Scientist: The target is a YhcH/YjgK/YiaL family protein from Bacteroidota, with this sequence: MVTQNPTKNYDSTEWESHKKYIDLQYVISGEEKIAVHPITKLKITKPYDASKDIVNYSGEGNIYTNVPETFFLFFPSDGHRPNITTGGNKADKKIIIKIRYAN

The starting nanobody, numbered sequentially along its chain, is: QVQLQESGGGLVQAGGSLRLSCAASGRTSSINAMGWFRQAPGKEREFVATVILIVGLTVYADFVKGRFTLSRDNAKNMVYLQMNSLKPEDTAVYYCGAWPGDLIDYGPDGVDYWGQGTQVTVSS

Folding the sequences together gives this model.
Amino acid sequence: MVTQNPTKNYDSTEWESHKKYIDLQYVISGEEKIAVHPITKLKITKPYDASKDIVNYSGEGNIYTNVPETFFLFFPSDGHRPNITTGGNKADKKIIIKIRYAN
Amino acid sequence: QVQLQESGGGLVQAGGSLRLSCAASGRTSSINAMGWFRQAPGKEREFVATVILIVGLTVYADFVKGRFTLSRDNAKNMVYLQMNSLKPEDTAVYYCGAWPGDLIDYGPDGVDYWGQGTQVTVSS
């Protein structure tokens, strides 16, 4: 799925993980920051929603910049907090692919 | 809207190699992944391998154990399955499959487009 979304200030984003799928996020144009941390080191704020395959969390983690022609893979144990602005109200264009996790 | 054509099947001795090809045509820009399934007589169609086309990430079924290598040529809308160290239990019809959506599931119901299949027969 190709999306074009405004990036947000850190405090307006959320930590998430998925249980059924590996989350692949590839930036086509623009850029965003993404925070990453093992879910065992994060605190659940919203329990698993099976209809959306999502858990939400609070906590802190390492912040990386996702730039064009690069991608991140998030396994179910990887908490991630995407869509963080690199500055201002800039948008990025990315593709998100969910790949079935067989565990 | 997407057509898939397999080639490269045939008869080979155990321990031998074959290279399968799959060409995609039609609305190929909508395809996110391409890969292979196989179906032996009396068995259900099972996942073999897939590649996420934009990044080249490959996923293999556990039984592959490094014997098969999936590669892609995005310019030609082709994927290739190099099958080495073939065993008689690899005998099956091999089907190319394509995933146009953002959800890549390994069950046959998760594939939206199929080729007609190519027979691979491995003699002992």

How does it sit?

Colleague: The structures and binding verdicts here are all computed, not measured. The binder's CDR3 runs along a target strand, with D102, I104 and Y106 hydrogen-bonding to the backbone at K98 and R100. Its L103 and D105 reach the target's Y21, and D105 also forms a salt bridge with R100. From CDR1, N32 rests on the target's I97, while CDR2's I52, I54, V55 and L57 cover the target's I99, Y26, F71 and L73.

Scientist: Does D105R improve the binder's affinity for the target?

Colleague: No, predicted affinity drops sharply. The aspartate hydrogen-bonds to the target's Y21 and pairs with its R100, whereas the arginine candidate has no reliable placement. Putting a positive charge beside R100 probably turns attraction into repulsion.

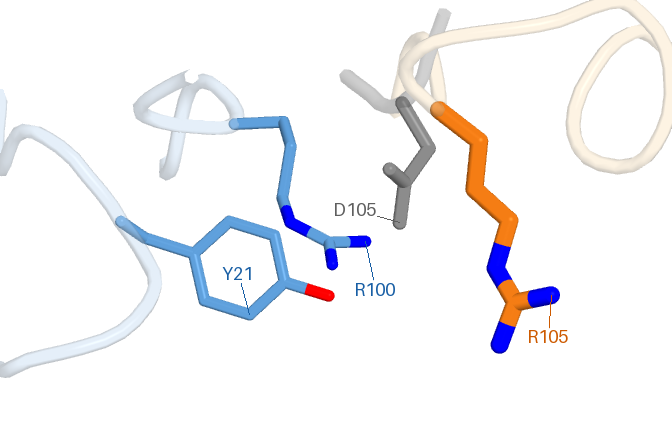
D105R beside the target's Y21 and R100, with the old side chain gray, the new one orange and target residues blue. In every panel, a dashed line is a polar contact in that particular model; only those that persist from model to model count as bonds in the text.

Scientist: Does I104L+Y106L impair binding?

Colleague: Yes, predicted binding is impaired. L104 keeps isoleucine's contacts with the target's I97 and I99 and its backbone bonds. L106 still bonds to the target's backbone but lies against Y101 instead of R100, and the binder's D105 loses its hydrogen bond to Y21. The loop may sit less snugly, though either mutation could be responsible.

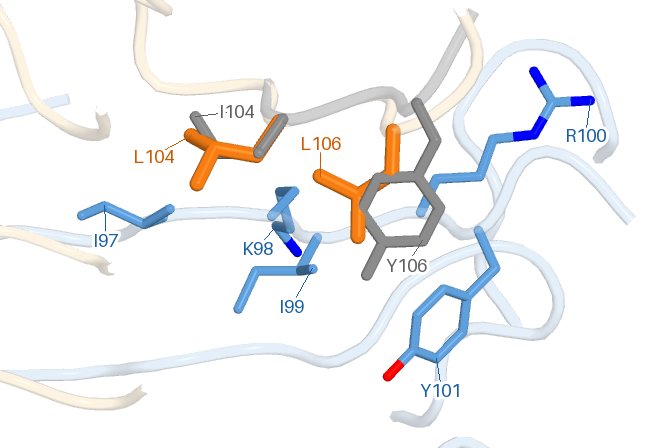
I104L+Y106L with target residues I97 through Y101.

Scientist: Tell me whether V55G+D102L binds better or worse than the current lead.

Colleague: Far worse, by prediction, with no dependable binding arrangement. Glycine removes the side chain that touches the target's Y26 and F71, while leucine replaces a polar residue beside its M1. Lost hydrophobic contact is a plausible cause, but the effects can't be separated.

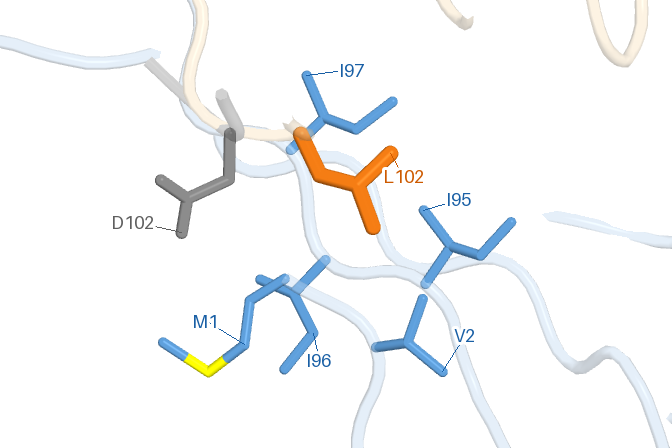
D102L near the target's M1, V2, I95, I96 and I97.

Scientist: Would N32Y+G107E raise affinity?

Colleague: Yes, predicted affinity improves, and this becomes the current lead. Like asparagine, Y32 rests on the target's I97, and its ring may cover that hydrophobic surface better. Position 107 has no consistent target contact before or after, and the binder's Y106 loses touch with I99. Neither mutation can take the credit alone.

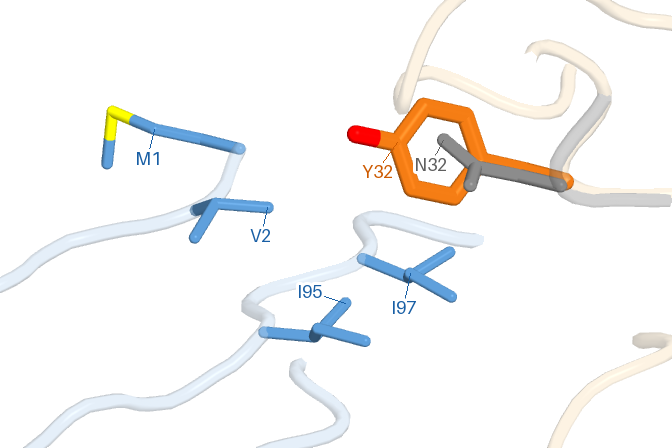
N32Y near the target's M1, V2, I95 and I97.

Scientist: Does I104K+D105S hurt binding?

Colleague: Yes, severely in the prediction, which finds no convincing fit. Lysine puts a charge where isoleucine meets the target's hydrophobic I97 and I99, and serine gives up the salt bridge to its R100. Either could be costly.

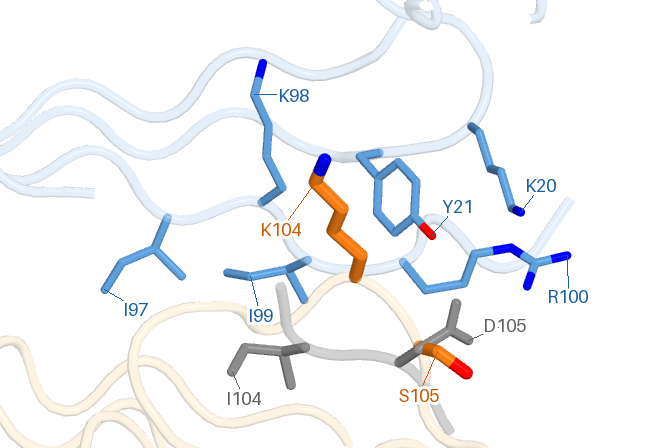
I104K+D105S with the target's K20, Y21 and I97 through R100.

Scientist: Is Y106E better or worse than the current lead?

Colleague: Worse, as modelled. Tyrosine lies against the target's R100 and hydrogen-bonds to its backbone, but glutamate only grazes R100 and A102. An opposite charge apparently can't replace the ring's broad contact with that arginine.

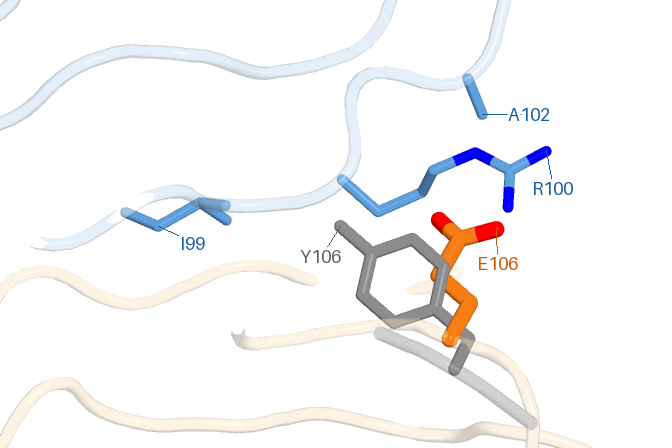
Y106E near the target's I99, R100 and A102.

Scientist: Could you tell me whether D102S improves affinity?

Colleague: Yes, predicted affinity rises, so S102 joins Y32 and E107 in the current lead. Serine keeps the hydrogen bonds to the target's backbone at M1 and K98, and nestles against I97 instead of M1. The binder's D105 loses some close contact with R100 but keeps the salt bridge. A small neutral residue may be easier to bury here than a charged one.

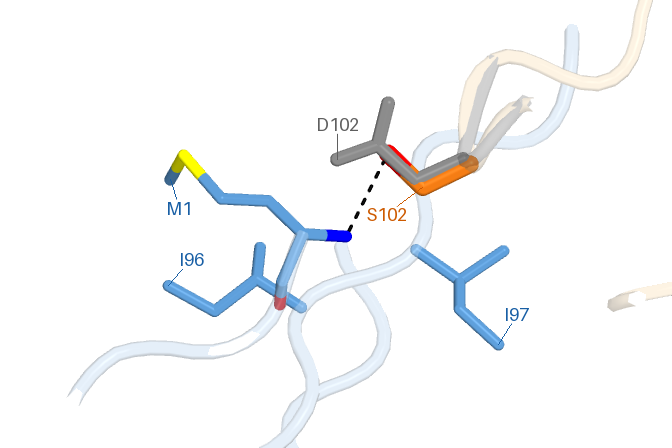
D102S beside the target's M1, I96 and I97.

Scientist: Does T58P impair binding?

Colleague: No, predicted binding is left intact, and the current lead stays. Neither threonine nor proline at this CDR2 position touches the target consistently, and the stiffer backbone seems tolerated.

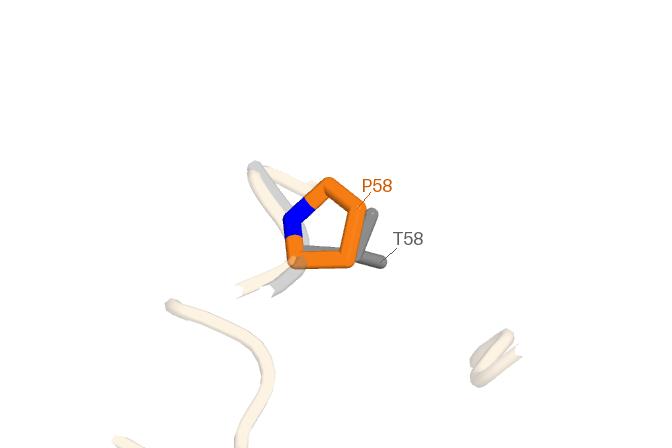
T58P, with no target residue close enough to draw.

Scientist: How does L103R+Y106R compare with the current lead?

Colleague: It is predicted to bind far worse, and in a different orientation. Position 103 leaves the target's Y21 and K98 for Y64 and F72, while 106 leaves R100 for E69. The added positive charges probably suit the original site poorly, given its lysine and arginine.

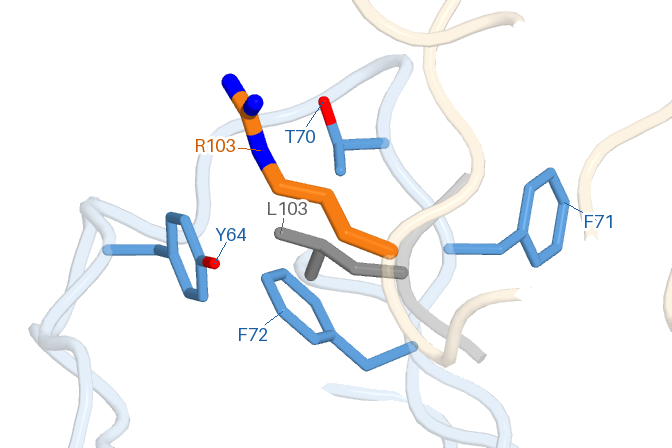
L103R with the target's Y64, T70, F71 and F72.

Scientist: Does D105S+Y106N strengthen binding?

Colleague: No, predicted affinity falls steeply, and no trustworthy complex emerges. The mutations remove both the salt bridge to the target's R100 and the ring lying against it. Short neutral side chains presumably replace neither.

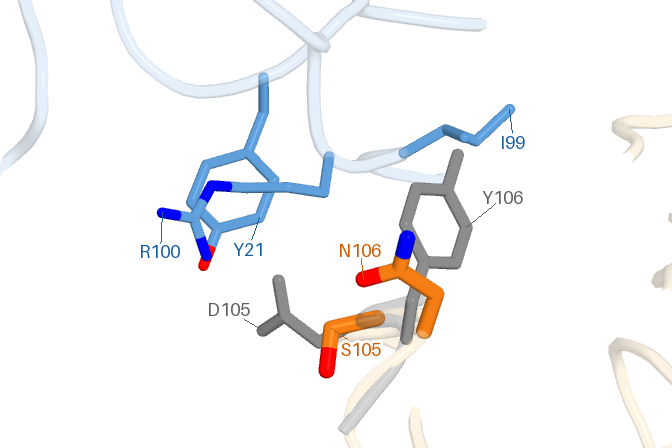
D105S+Y106N near the target's Y21, I99 and R100.

Scientist: Is binding impaired by Y32F+I52W?

Colleague: Yes, greatly in the model, which can't place the binder with confidence. In the current lead, Y32 covers the target's I95 and I97, and I52 meets its I99. Phenylalanine only drops a hydroxyl while tryptophan adds considerable bulk, so I suspect crowding at 52, though neither is tested alone.

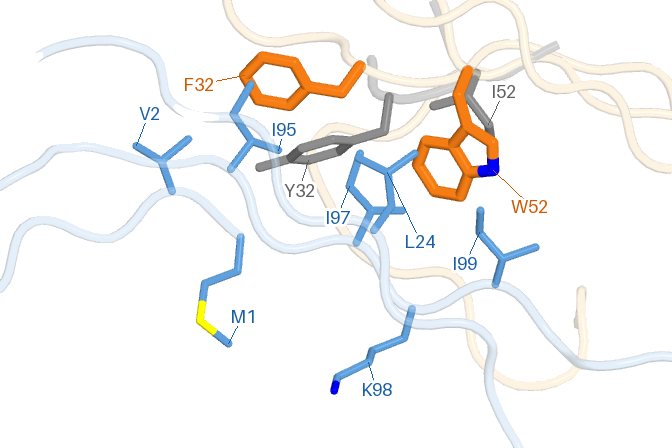
Y32F+I52W with the target's M1, V2, L24, I95, I97, K98 and I99.

Scientist: Does I104M leave binding better or worse?

Colleague: Worse, according to the prediction. Methionine keeps the backbone bonds to the target's K98 and R100 but touches I97 instead of I99. Hydrophobicity alone seems insufficient, and isoleucine's compact, branched shape may suit this strand pairing better.

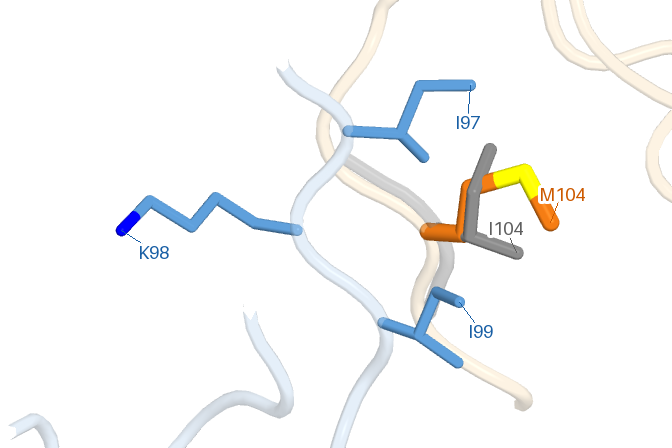
I104M beside the target's I97, K98 and I99.

Scientist: Does affinity improve with I104F+Y106A?

Colleague: No, computed affinity drops a long way, and the binder's position becomes uncertain. Phenylalanine may crowd the spot where isoleucine meets the target's I99, while alanine removes the ring from its R100.

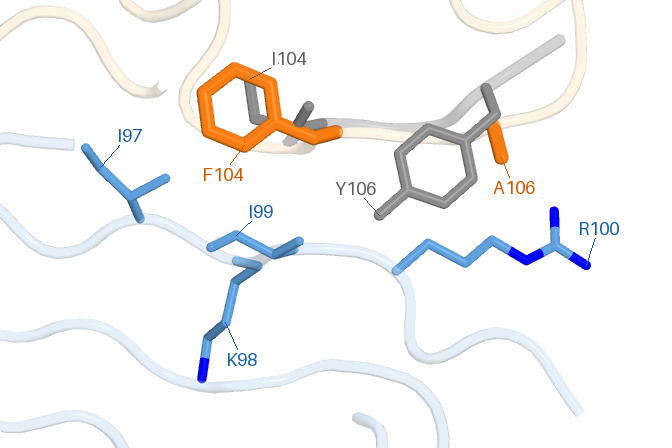
I104F+Y106A with target residues I97 through R100.

Scientist: Does I104P+D105F weaken binding?

Colleague: Yes, predicted binding suffers badly, with no credible docking. Proline lacks the backbone NH that isoleucine can offer the target's strand. Phenylalanine can supply neither aspartate's hydrogen bond to the target's Y21 nor its salt bridge to R100. Both losses could contribute.

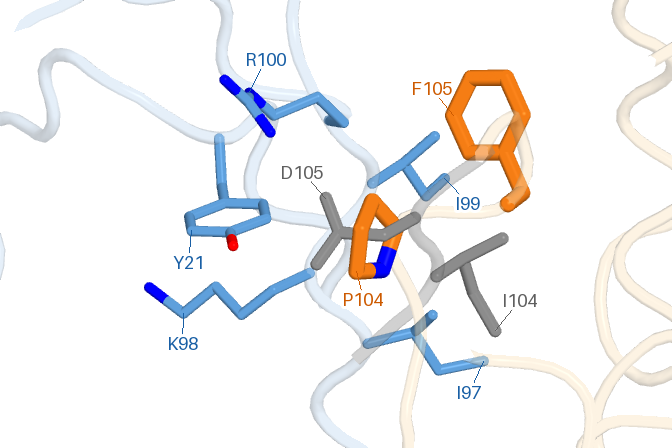
I104P+D105F with the target's Y21 and I97 through R100.

Scientist: Is L57V better or worse than the current lead?

Colleague: Neither; predicted binding looks about equal, so L57 stays. Valine touches the target's F71 instead of L73. The binder's I52 gains contact with I97, and its D105 leans on R100 rather than Y21. This hydrophobic patch seems to accept either side chain.

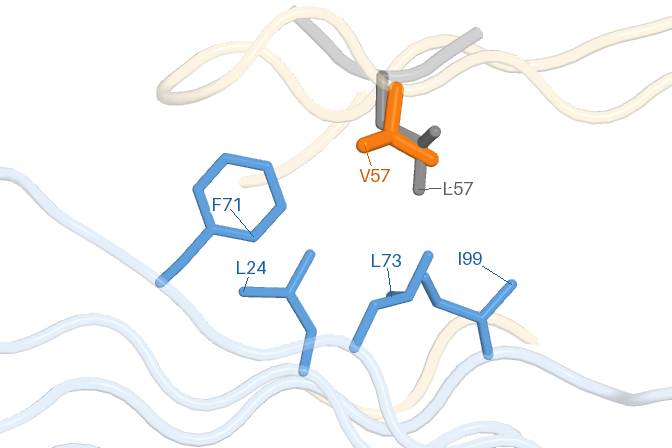
L57V near the target's L24, F71, L73 and I99.

Scientist: Would L103E+I104E improve affinity?

Colleague: No, predicted affinity plunges, and no reliable binding mode appears. Leucine lies against the target's Y21 and K98, and isoleucine against its I99. Despite the positive residues nearby, burying glutamates in these largely nonpolar contacts is probably too costly.

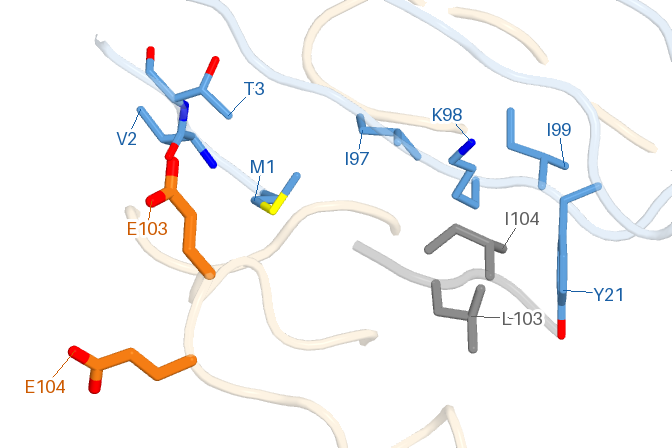
L103E+I104E with the target's M1, V2, T3, Y21, I97, K98 and I99.

Scientist: Does P100T+L103Y impair binding?

Colleague: No, it improves predicted binding and becomes the current lead. Y103 keeps leucine's partners, the target's Y21 and K98, and a ring may suit that aromatic and lysine pair. The binder's position 100 makes no lasting target contact either way, though removing proline could relax the loop. Contact with the target's I97 passes from S102 to I104. The gain belongs to the two mutations together.

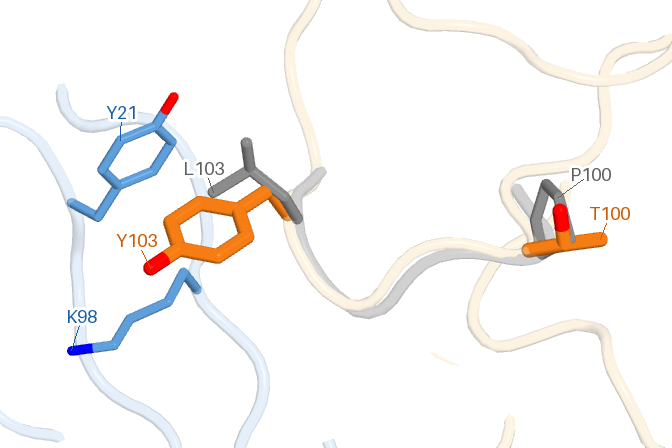
P100T+L103Y with the target's Y21 and K98.

Scientist: Which design is best overall?

Colleague: That last candidate, carrying N32Y+P100T+D102S+L103Y+G107E. It is predicted to bind far better than the start, with a confidently modelled interface. In it, the binder's E107 also forms a salt bridge with the target's R100, and Y32 hydrogen-bonds to the backbone of M1. Its sequence is: QVQLQESGGGLVQAGGSLRLSCAASGRTSSIYAMGWFRQAPGKEREFVATVILIVGLTVYADFVKGRFTLSRDNAKNMVYLQMNSLKPEDTAVYYCGAWTGSYIDYEPDGVDYWGQGTQVTVSS

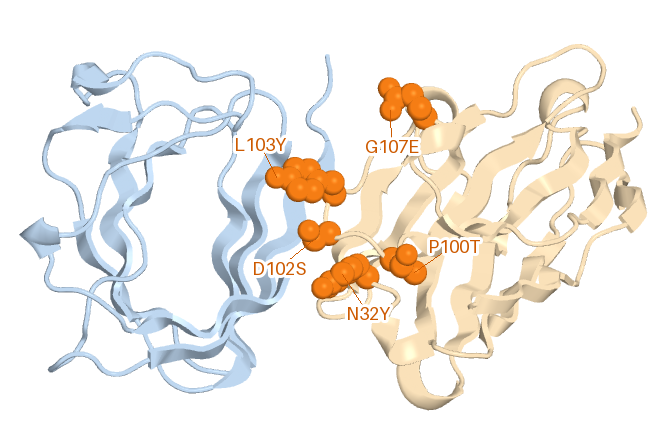
The whole final complex, with the target pale blue, the binder pale orange and side chains that differ from the start as orange spheres.

Scientist: So what does this target want from a binder?

Colleague: The predictions favor a CDR3 that pairs with the target's backbone at K98 and R100. Along it, they prefer small, polar serine at 102, isoleucine at 104 against the target's I97 and I99, aspartate at 105 for its Y21 and R100, and tyrosine at 106 against R100. The best design also has tyrosines at 32 and 103, threonine at 100 and glutamate at 107, though these arrive in pairs and their individual worth is uncertain. CDR2 supplies moderately sized hydrophobic side chains for the target's Y26, F71, L73 and I99, with some freedom at binder positions 57 and 58.

They disfavor positive charge facing the target's K98 and R100, replacing the binder's I104 even with another hydrophobic residue, and giving up D105 or the Y106 ring. Glycine at 55 and tryptophan at 52 also look risky, although each appears only alongside another mutation.